# Notes on an Antibody Interface with a Carrier Protein

## The target and its site

The target was a carrier domain-containing protein from Micromonosporaceae, and the sequence below may be one domain of it. Carrier domains hold biosynthetic intermediates on a flexible arm attached to a conserved serine.

Target: MQATFAAVAERISVTSGVAVDRLRPETTLKELALDSFLLVEMAVDLQEEFDAIFTQEDLHRVSTVGDLVELLNTTQAADVRARSAANHG

The binder was an antibody Fv, a heavy chain (HC) paired with a light chain (LC). Residues are numbered sequentially along each chain, not by an antibody scheme.

Starting binder: VH: QVQLVESGGGSVQPGRSLRLSCEASGFSLSDLNMHWVRQPPGKGLEWVSSIDDWRDIIAYADSVKGRFTISRDNARNSLYLQMNSLRLEDTAFYYCAKYYVDGDSWTAYSMYWGQGTLVTVSS VL: QSVLTQPPSASGTPGQRVTISCSGSSSNIGAYSVYWYQQLPGTAPKLLIYRNNNRPSGVPDRFSGSRSGTSASLAISGLRSEDEADYYCAAADYSLGFKRVFGTGTKVTVL

Predicted structure:
Amino acid sequence: MQATFAAVAERISVTSGVAVDRLRPETTLKELALDSFLLVEMAVDLQEEFDAIFTQEDLHRVSTVGDLVELLNTTQAADVRARSAANHG
Amino acid sequence: QVQLVESGGGSVQPGRSLRLSCEASGFSLSDLNMHWVRQPPGKGLEWVSSIDDWRDIIAYADSVKGRFTISRDNARNSLYLQMNSLRLEDTAFYYCAKYYVDGDSWTAYSMYWGQGTLVTVSS
Amino acid sequence: QSVLTQPPSASGTPGQRVTISCSGSSSNIGAYSVYWYQQLPGTAPKLLIYRNNNRPSGVPDRFSGSRSGTSASLAISGLRSEDEADYYCAAADYSLGFKRVFGTGTKVTVL
């Protein structure tokens, strides 16, 4: 399922308490003031919601909310599975 | 095989200081937040302080703010709690605790606890 | 001061089902996952349930958790004498910054 900025921003709003209309694609994760536990909780929720698979190191490289949307869209589990099947087929 | 081992507890009079240590093995301290949690004998758990290098965040419970200082030494893989101006209500077992995330998949994460160290503040 | 409310005690006979409630608010259980800890007498807490309803390796399937709205529940089916312990729920709370809030604790007694 494709992640949109609007959907990801809603999740971030719930987790951080920052109003959704204050979030922009250029908003940094640093300025959200979430600790690492809450970031991990959010990451797990986003992976489940958007059927994505990424690592803690992938999350460490994300700077902005826009980057996070892109990470979700480039790490979708269906695409990973399709790539694996093509290599064996 | 994450392990956390606390030390430095003891008996002191009110107004004195103690420094608690927590040594970690089986993981690096640098990635995820760590906590001190205390438990007065026969009572419930109370969060005391946390430190989070990834996010550059240090936090304290209001009851200890200004008296306790959390710190870490990544070279020694250690977490510390400097406790100044100790009060009777600071009497408790002090646990260090850390979130652990298993590998690449986030599928097994939990808070690991040490065995605790007892601090007794009494006249 | 934010705290998660649990009954102070619960009891059952061997083989019975015991449930423990954990009541919170929209800023904690309403927004974040619930964790459960078991504390056997004289020991440190041990993780029993993570992310509302998941069991770590080594935790028997007679322990189960759930979360609905601003409340959570731990169930112990097939109660055994070794389940006699204190049980704590926990969650994050965004109204308190980075604070972790614990439940008031429930002492389970096996009769």

The site centered on the target helix from Ser36 to Glu48 and the loop just before it, Ala33 to Asp35. Around these lay Val14 to Gly17, Leu29 to Leu32, and a stretch from Phe54 to His60. The surface was mixed: greasy residues such as Phe37, Leu38, Val40 and Val44 sat beside the acids Asp35, Glu41, Asp45 and Glu48.

In the starting model, HC Trp106 lay among target Val40, Val44, Phe54 and their neighbors, while HC Asp52 hydrogen-bonded to Ser36. LC Arg100 formed a salt bridge with Asp35. The structures came from a prediction model, and each mutant was judged by how favorably that model rated its interface; nothing was measured at the bench.

## The light-chain side of the helix

The first mutant carried two LC mutations, arginine 51 to tyrosine and phenylalanine 98 to isoleucine. Arg51, in CDR-L2, had packed against target Val44 and formed a salt bridge with Glu48. Phe98, in CDR-L3, had rested on Ala33 and Leu34.

Set against the starting design, this variant was predicted to be inferior in binding, so the start remained the best design so far. Tyr51 kept its packing on Val44 and its side chain hydrogen-bonded to the backbone of Asp45, but the salt bridge was gone. Ile98 made only slight contact with the target. The loss of a charge pair and of an aromatic surface may both have mattered, and this mutant could not separate them.

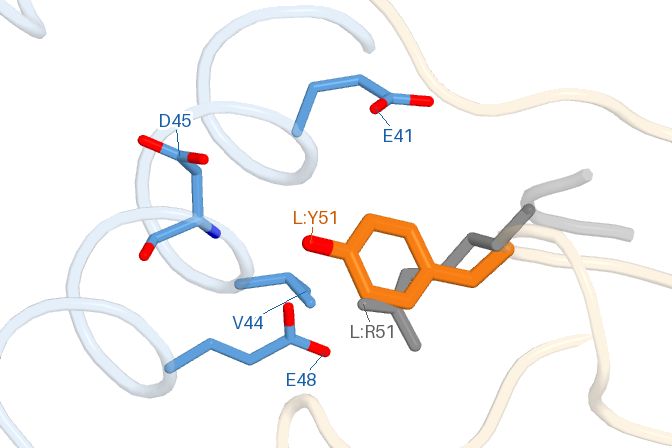
LC arginine 51 to tyrosine, with the old side chain in gray, the new one in orange, and target residues Glu41, Val44, Asp45 and Glu48 in blue. Only one of the repeated predictions is pictured each time, with dashes for its possible hydrogen bonds; the text follows the consensus of the predictions, so the two can differ.

## The heavy-chain first and second loops

The next mutant combined HC leucine 32 to phenylalanine with HC arginine 55 to isoleucine. Leu32, in CDR-H1, had packed on target Ser36 and Val40. Arg55, in CDR-H2, had used its side chain to hydrogen-bond to the backbone of Leu29 and Leu34, while also covering Asp35, Ser36 and Leu39.

This binder should bind the target about as avidly as the starting design, according to the model, and the start was kept. Phe32 lay on Ser36 and His60, and Ile55 lay on Lys30 and Leu39. The new nonpolar contacts may have made up for the lost hydrogen bonds.

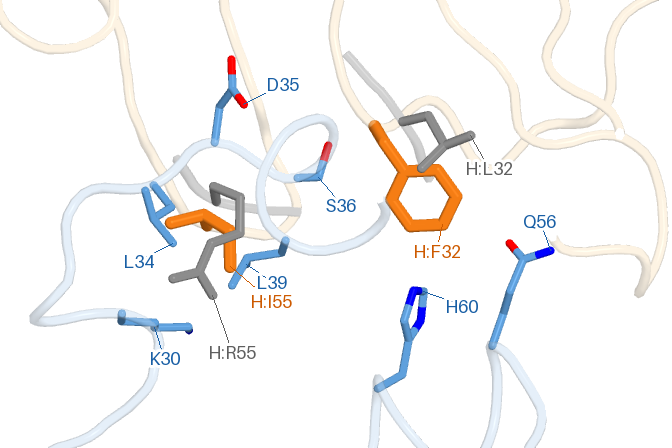
HC leucine 32 to phenylalanine and arginine 55 to isoleucine, near target Lys30, Asp35, Ser36, Leu39 and His60.

A further mutant changed HC asparagine 33 to serine and LC arginine 51 to serine. HC Asn33 had hydrogen-bonded to target Asp35 and Ser36 through its side chain, and to Ser36 through its backbone as well. LC Arg51 again started from its contact with Val44 and its salt bridge with Glu48.

On this prediction, the pair of mutations would make binding little different, and the best design so far stayed as it was. HC Ser33 kept only the backbone hydrogen bond to Ser36, and LC Ser51 made only a glancing contact with Glu41. Meanwhile LC Tyr94 gained a hydrogen bond to Asp35 and packing on Leu38, which may have offset the losses.

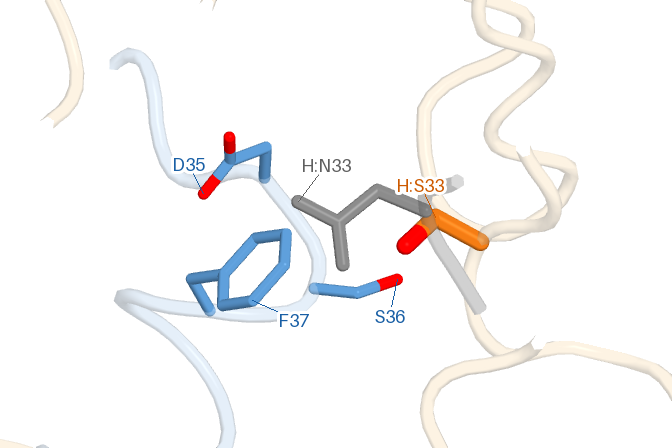
HC asparagine 33 to serine, with target Asp35, Ser36 and Phe37.

HC Arg55 was then mutated alone, arginine 55 to lysine. The arginine still had the starting design's contacts: side-chain hydrogen bonds to the backbone of Leu29 and Leu34, and packing on Asp35, Ser36 and Leu39.

In this binder, the mutation was predicted to leave binding essentially unaltered, so the start was retained. Lys55 hydrogen-bonded to the backbone of Lys30, Leu32 and Leu34 and packed on Lys30. Lysine is also long and positively charged, so it could plausibly replace one set of polar contacts with another.

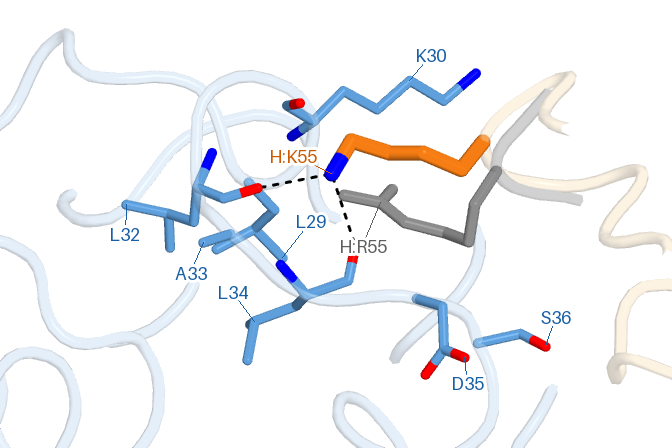
HC arginine 55 to lysine, near target Leu29, Lys30, Leu32, Leu34 and Asp35.

The same position was also tested with a large aromatic residue, arginine 55 to tryptophan, against the same starting contacts.

With this mutation, the binder held the target about as firmly in the model, and the best design so far did not change. Trp55 packed on Leu29, Lys30 and Leu39, and its side chain hydrogen-bonded to the backbone of Leu34. Its broad surface probably compensated for the missing charge.

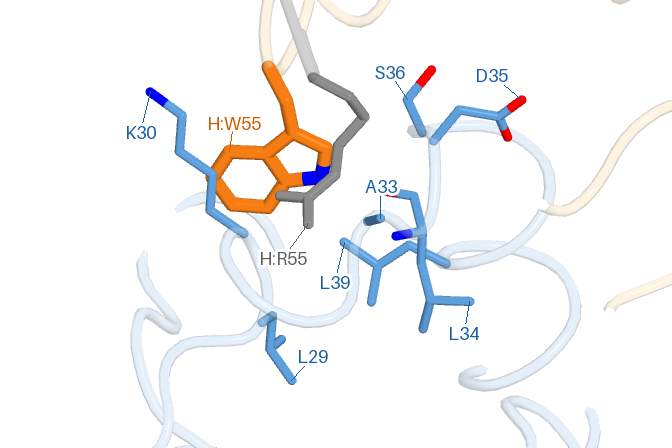
HC arginine 55 to tryptophan, near target Leu29, Lys30, Leu34, Asp35 and Leu39.

Another mutant paired HC leucine 32 to glutamine with HC arginine 55 to leucine. In the starting design, Leu32 touched Ser36 and Val40, and Arg55 bridged the Leu29 and Leu34 backbone.

Against the target, this variant was predicted to perform on par with the starting design, which was kept. Gln32 had no lasting contact, while Leu55 packed on Lys30 and Leu39. LC Phe98 also gained packing on Ser16. This edge of the interface seemed to tolerate quite different side chains, perhaps because neighboring residues took up some of the contact.

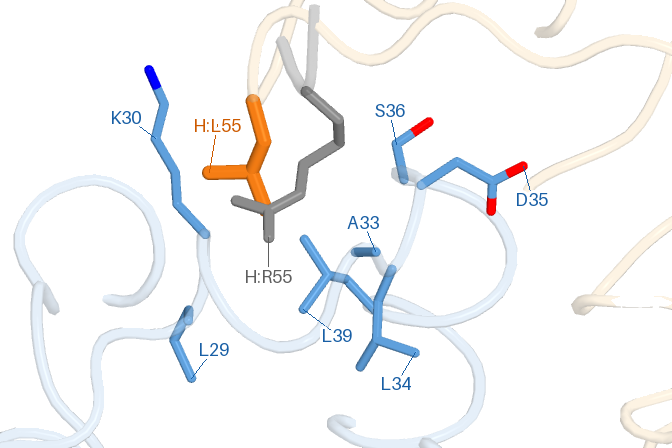
HC arginine 55 to leucine, near target Lys30, Leu34, Asp35, Ser36 and Leu39.

## Aspartate 52 and the light-chain loops

The next mutant joined HC aspartate 52 to threonine with LC phenylalanine 98 to tyrosine. Asp52, in CDR-H2, sat close to target Asp35, a residue of like charge, yet hydrogen-bonded through its side chain to both the side chain and the backbone of Ser36. Phe98 had rested on Ala33 and Leu34.

Set against the starting design, this variant was predicted to be far inferior, and the start stayed in place. The model gave no trustworthy placement of the binder, so new contacts could not be read. Losing the aspartate's charged, hydrogen-bonding group may have contributed, but the change at Phe98 came with it.

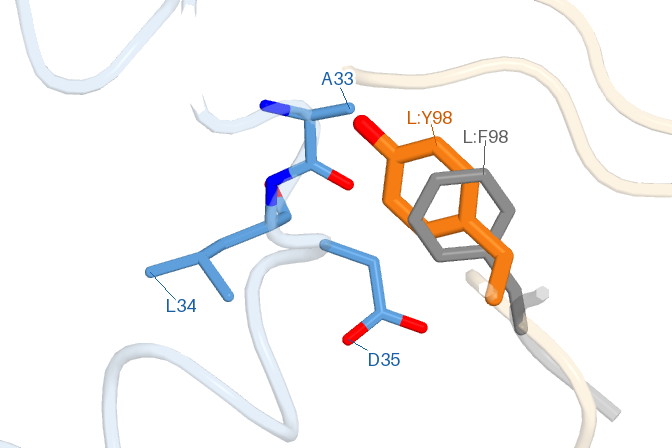
LC phenylalanine 98 to tyrosine, with target Ala33, Leu34 and Asp35.

Two mutations in CDR-L1 followed: LC glycine 30 to valine and LC serine 33 to asparagine. Gly30 had no steady contact with the target, and Ser33 only grazed Glu41.

This binder should bind the target more avidly than the starting design, by the model's estimate, and it became the best design so far. Val30 still had no steady contact, whereas Asn33 both hydrogen-bonded to and packed on Glu41. Asparagine's longer polar side chain plausibly reached the acid better than serine's, although the effect of Val30 was not isolated.

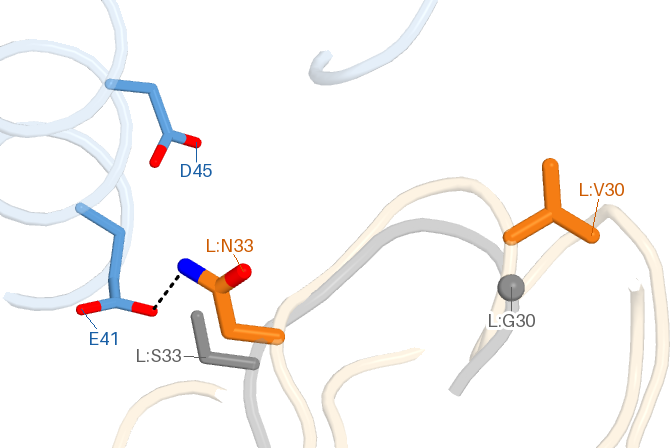
LC glycine 30 to valine and serine 33 to asparagine, with target Glu41 and Asp45.

In that improved background, HC aspartate 31 was mutated to glycine. Asp31, in CDR-H1, had only a marginal contact with target Ser36.

On this prediction, the mutation would make binding about the same, so the design with LC Val30 and Asn33 was kept. Gly31 made no steady contact. The acid had contributed little contact to lose, which fits the result.

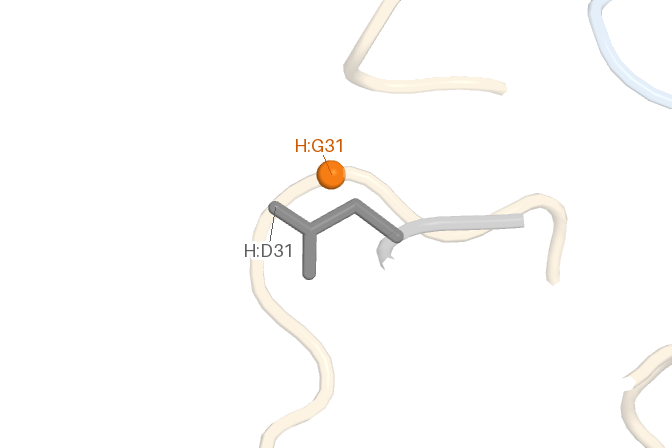
HC aspartate 31 to glycine, where no target residue is close enough to be drawn.

Another mutant combined HC aspartate 52 to tyrosine with LC asparagine 33 to glycine. Asp52 still held Ser36 through hydrogen bonds, and Asn33 had its recently gained contacts with Glu41.

In this binder, the two mutations sharply reduced predicted binding, and the best design so far was retained. Again there was no reliable pose from which to read contacts. Tyrosine is bulkier than aspartate and uncharged, and glycine has no side chain to offer Glu41; either change could have hurt.

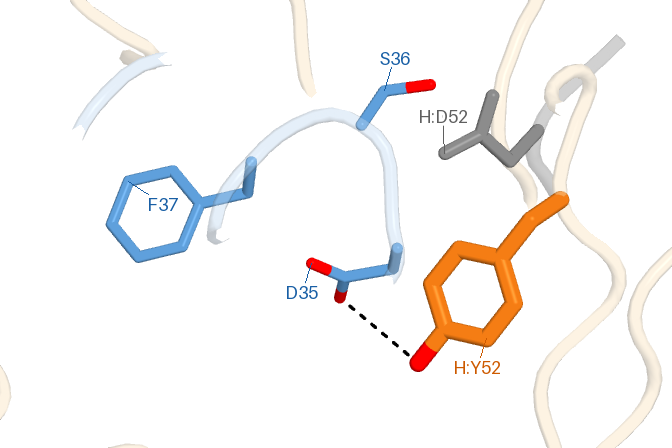
HC aspartate 52 to tyrosine, with target Asp35, Ser36 and Phe37.

Next came HC arginine 55 to lysine together with LC phenylalanine 98 to tryptophan. Arg55 had kept its side-chain hydrogen bonds to the backbone of Leu29 and Leu34. Phe98 now packed on Ser16, Leu34 and Leu38.

With these mutations, the binder was predicted to hold the target less firmly, and the best design so far was unchanged. The binder shifted on the target: Lys55 lost steady contact, Trp98 moved onto Phe37, and HC Asn33 lost its hydrogen bond to Asp35. Since lysine 55 alone had been tolerated in the starting design, the larger tryptophan is the likelier cause, though the pair was not separated here.

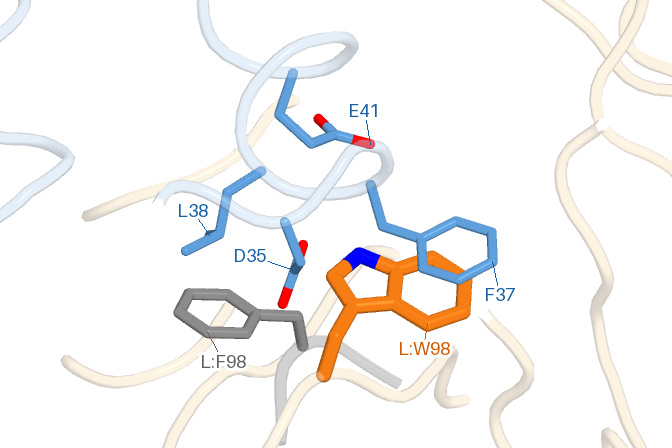
LC phenylalanine 98 to tryptophan, with the old binder laid onto the new pose, near target Asp35, Phe37, Leu38 and Glu41.

A different pair changed HC aspartate 52 to lysine and LC tyrosine 94 to isoleucine. Asp52 retained its hydrogen bonds to Ser36, and Tyr94, in CDR-L3, packed on Gly17.

Against the target, this variant was predicted to perform far worse than the best design so far, which was not replaced. No dependable pose emerged. Lysine would put a positive charge near Asp35, but any attraction there evidently did not rescue the modelled complex; the contribution of Ile94 remained unknown.

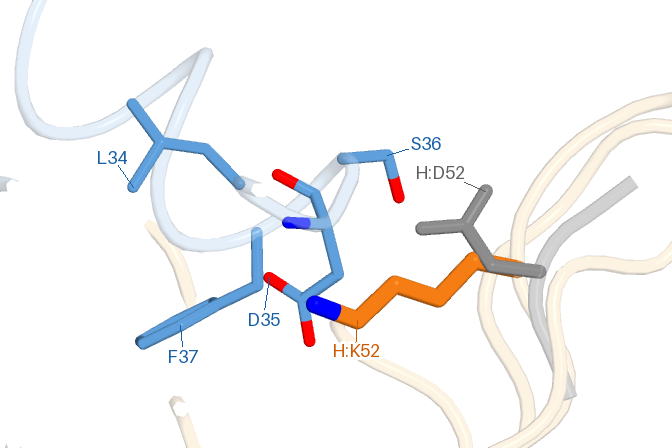
HC aspartate 52 to lysine, laid onto the earlier design's pose, near target Leu34, Asp35, Ser36 and Phe37.

## Around Phe37 and the Val14 to Gly17 stretch

The following mutant changed HC tyrosine 99 to serine and LC tyrosine 32 to leucine. Tyr99, in CDR-H3, had packed on target Phe37. Tyr32, in CDR-L1, had packed on Thr15 and Leu38, with a side-chain hydrogen bond to the backbone of Thr15.

Set against the best design so far, this variant was predicted to be superior, and it took over that place. Ser99 still touched Phe37, while Leu32 made only light contact with Thr15 and Leu38. HC Leu32 gained packing on Phe37, and the side chain of HC Asn33 hydrogen-bonded to that residue's backbone. Smaller side chains may have given neighbors more room, but the pair was not separated.

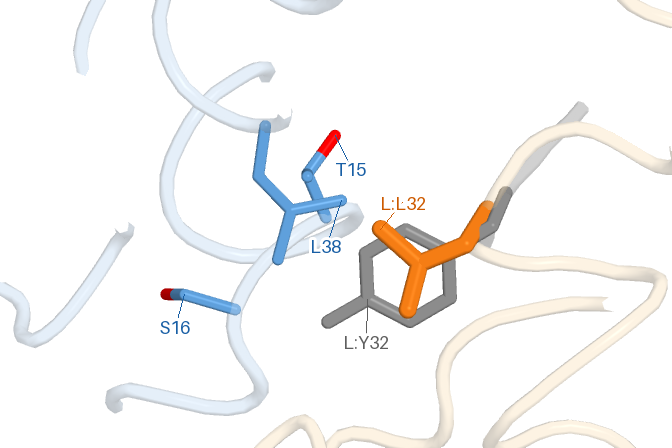
LC tyrosine 32 to leucine, with target Thr15, Ser16 and Leu38.

LC tyrosine 94 was then mutated alone, to asparagine. By this stage Tyr94 packed on Ser16 and Gly17.

This binder should bind the target more avidly than its predecessor, the model suggested, and it became the best design so far. Asn94 packed on Ser16, and its side chain hydrogen-bonded to the backbone of Val14 and Thr15. A compact polar side chain seemed to suit this exposed backbone better than a bulky ring.

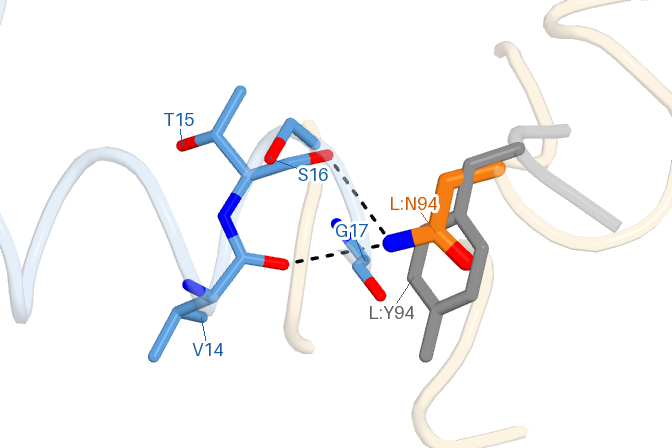
LC tyrosine 94 to asparagine, near target Val14, Thr15, Ser16 and Gly17.

## The heavy-chain third loop and the outer contacts

The next mutation was HC aspartate 102 to leucine, in CDR-H3. Asp102 had no steady contact with the target.

On this prediction, the mutation would make binding weaker, so the design with LC Asn94 was kept. Leu102 also lacked a steady contact, and HC Trp106 even gained packing on Leu59. The contacts do not explain the loss.

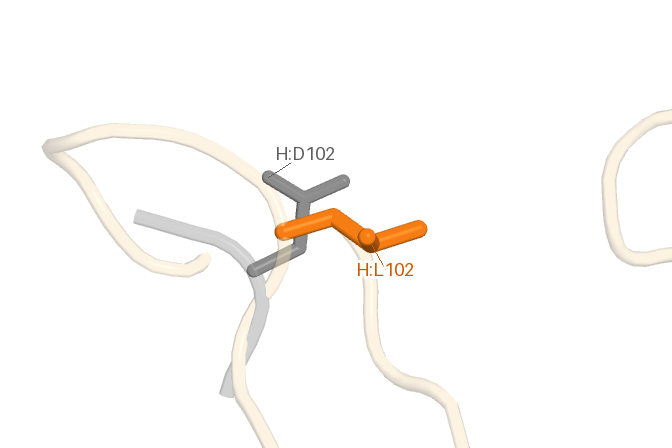
HC aspartate 102 to leucine, where no target residue is close enough to be drawn.

Another mutant carried HC tryptophan 54 to isoleucine and HC arginine 55 to isoleucine. Trp54 had covered Ser36, Leu39 and His60. Arg55 had packed on Asp35 and Ser36 and hydrogen-bonded to the backbone of Leu29 and Leu34.

In this binder, the mutations were predicted to leave binding nearly unchanged, and the best design so far stood. Ile54 kept only Ser36, and Ile55 kept only Asp35. Trp106 regained packing on Leu59, which may have compensated in part.

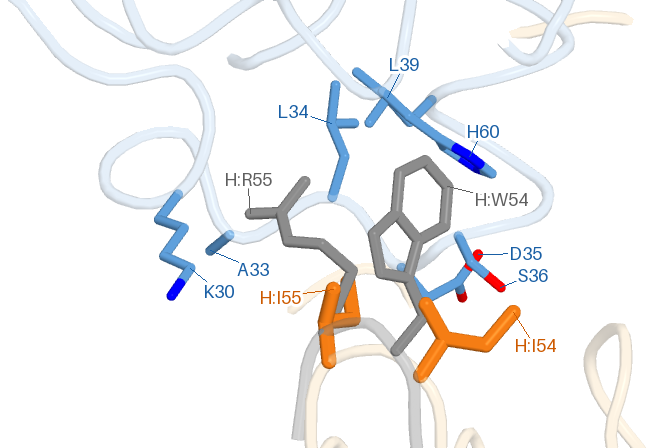
HC tryptophan 54 to isoleucine and arginine 55 to isoleucine, near target Asp35, Ser36, Leu39 and His60.

One more mutant paired HC tyrosine 100 to glutamate with LC phenylalanine 98 to isoleucine. Tyr100 had no steady target contact, while Phe98 packed on Ser16, Ala33, Leu34 and Leu38.

With these mutations, the binder was predicted to hold the target less firmly, and the best design so far was left unchanged. Glu100 made no steady contact, and Ile98 kept only Ala33 and Leu38. LC Asn33 also lost a hydrogen bond to Asp45. The smaller, nonaromatic isoleucine probably covered less of the pocket, though Glu100 may have contributed.

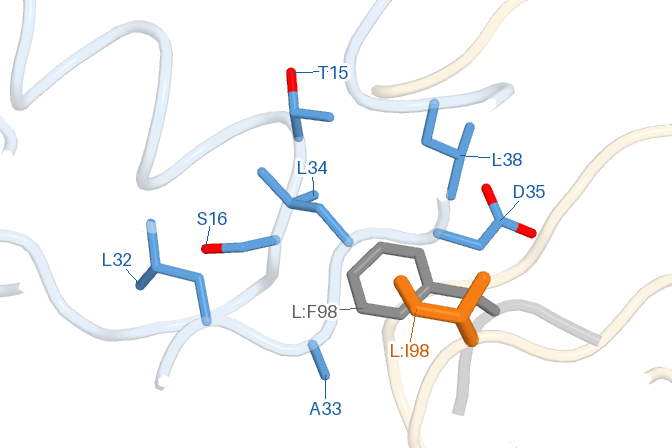
LC phenylalanine 98 to isoleucine, near target Ser16, Ala33, Leu34 and Leu38.

## The overall best design

The overall best was the design completed by LC tyrosine 94 to asparagine. It differed from the start by HC Tyr99 to serine and by LC Gly30 to valine, Tyr32 to leucine, Ser33 to asparagine and Tyr94 to asparagine. Its binding was predicted to be far better than the start's, with moderate confidence in the modelled interface.

Final binder: VH: QVQLVESGGGSVQPGRSLRLSCEASGFSLSDLNMHWVRQPPGKGLEWVSSIDDWRDIIAYADSVKGRFTISRDNARNSLYLQMNSLRLEDTAFYYCAKSYVDGDSWTAYSMYWGQGTLVTVSS VL: QSVLTQPPSASGTPGQRVTISCSGSSSNIVALNVYWYQQLPGTAPKLLIYRNNNRPSGVPDRFSGSRSGTSASLAISGLRSEDEADYYCAAADNSLGFKRVFGTGTKVTVL

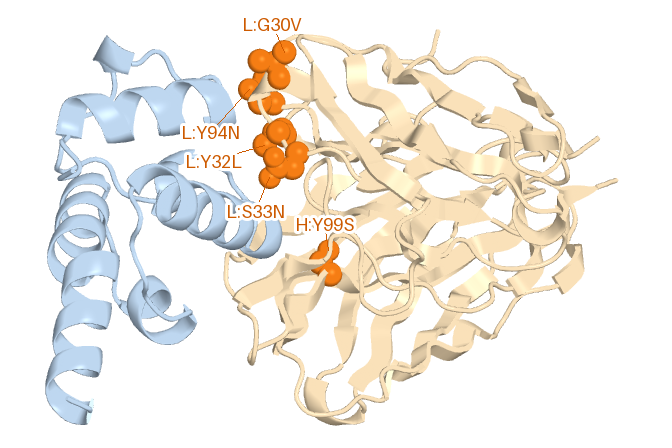
The whole final complex, with the target in pale blue, the binder in pale orange, and the side chains that differ from the start shown as orange spheres.

## What this target wants from a binder

The predictions favored keeping an acid at HC 52, beside Ser36. Threonine, tyrosine and lysine there all went with large losses, although each came with a second mutation. They also favored phenylalanine at LC 98, against Ala33 and Leu34: isoleucine, tyrosine and tryptophan all accompanied weaker predicted binding, again always in pairs.

Small polar side chains suited two light-chain positions. Asparagine at LC 94 had the clearest support, because it was tested alone; it reached the backbone of Val14 and Thr15. Asparagine at LC 33 addressed Glu41, but arrived together with Val30. Serine at HC 99 and leucine at LC 32 were favored only as a pair.

HC 55 was permissive: lysine and tryptophan alone, and isoleucine or leucine in pairs, all left predicted binding about level. The salt bridge from LC Arg51 looked useful but not clearly essential, since serine there was tolerated alongside a second change. HC Trp106 and LC Arg100 made broad and charged contacts respectively, but neither was mutated, so their importance remains an inference.

The predictions advised against replacing HC Asp52, reshaping LC Phe98, or assuming that a residue without contacts is free to change: leucine at HC 102 weakened predicted binding without touching the target.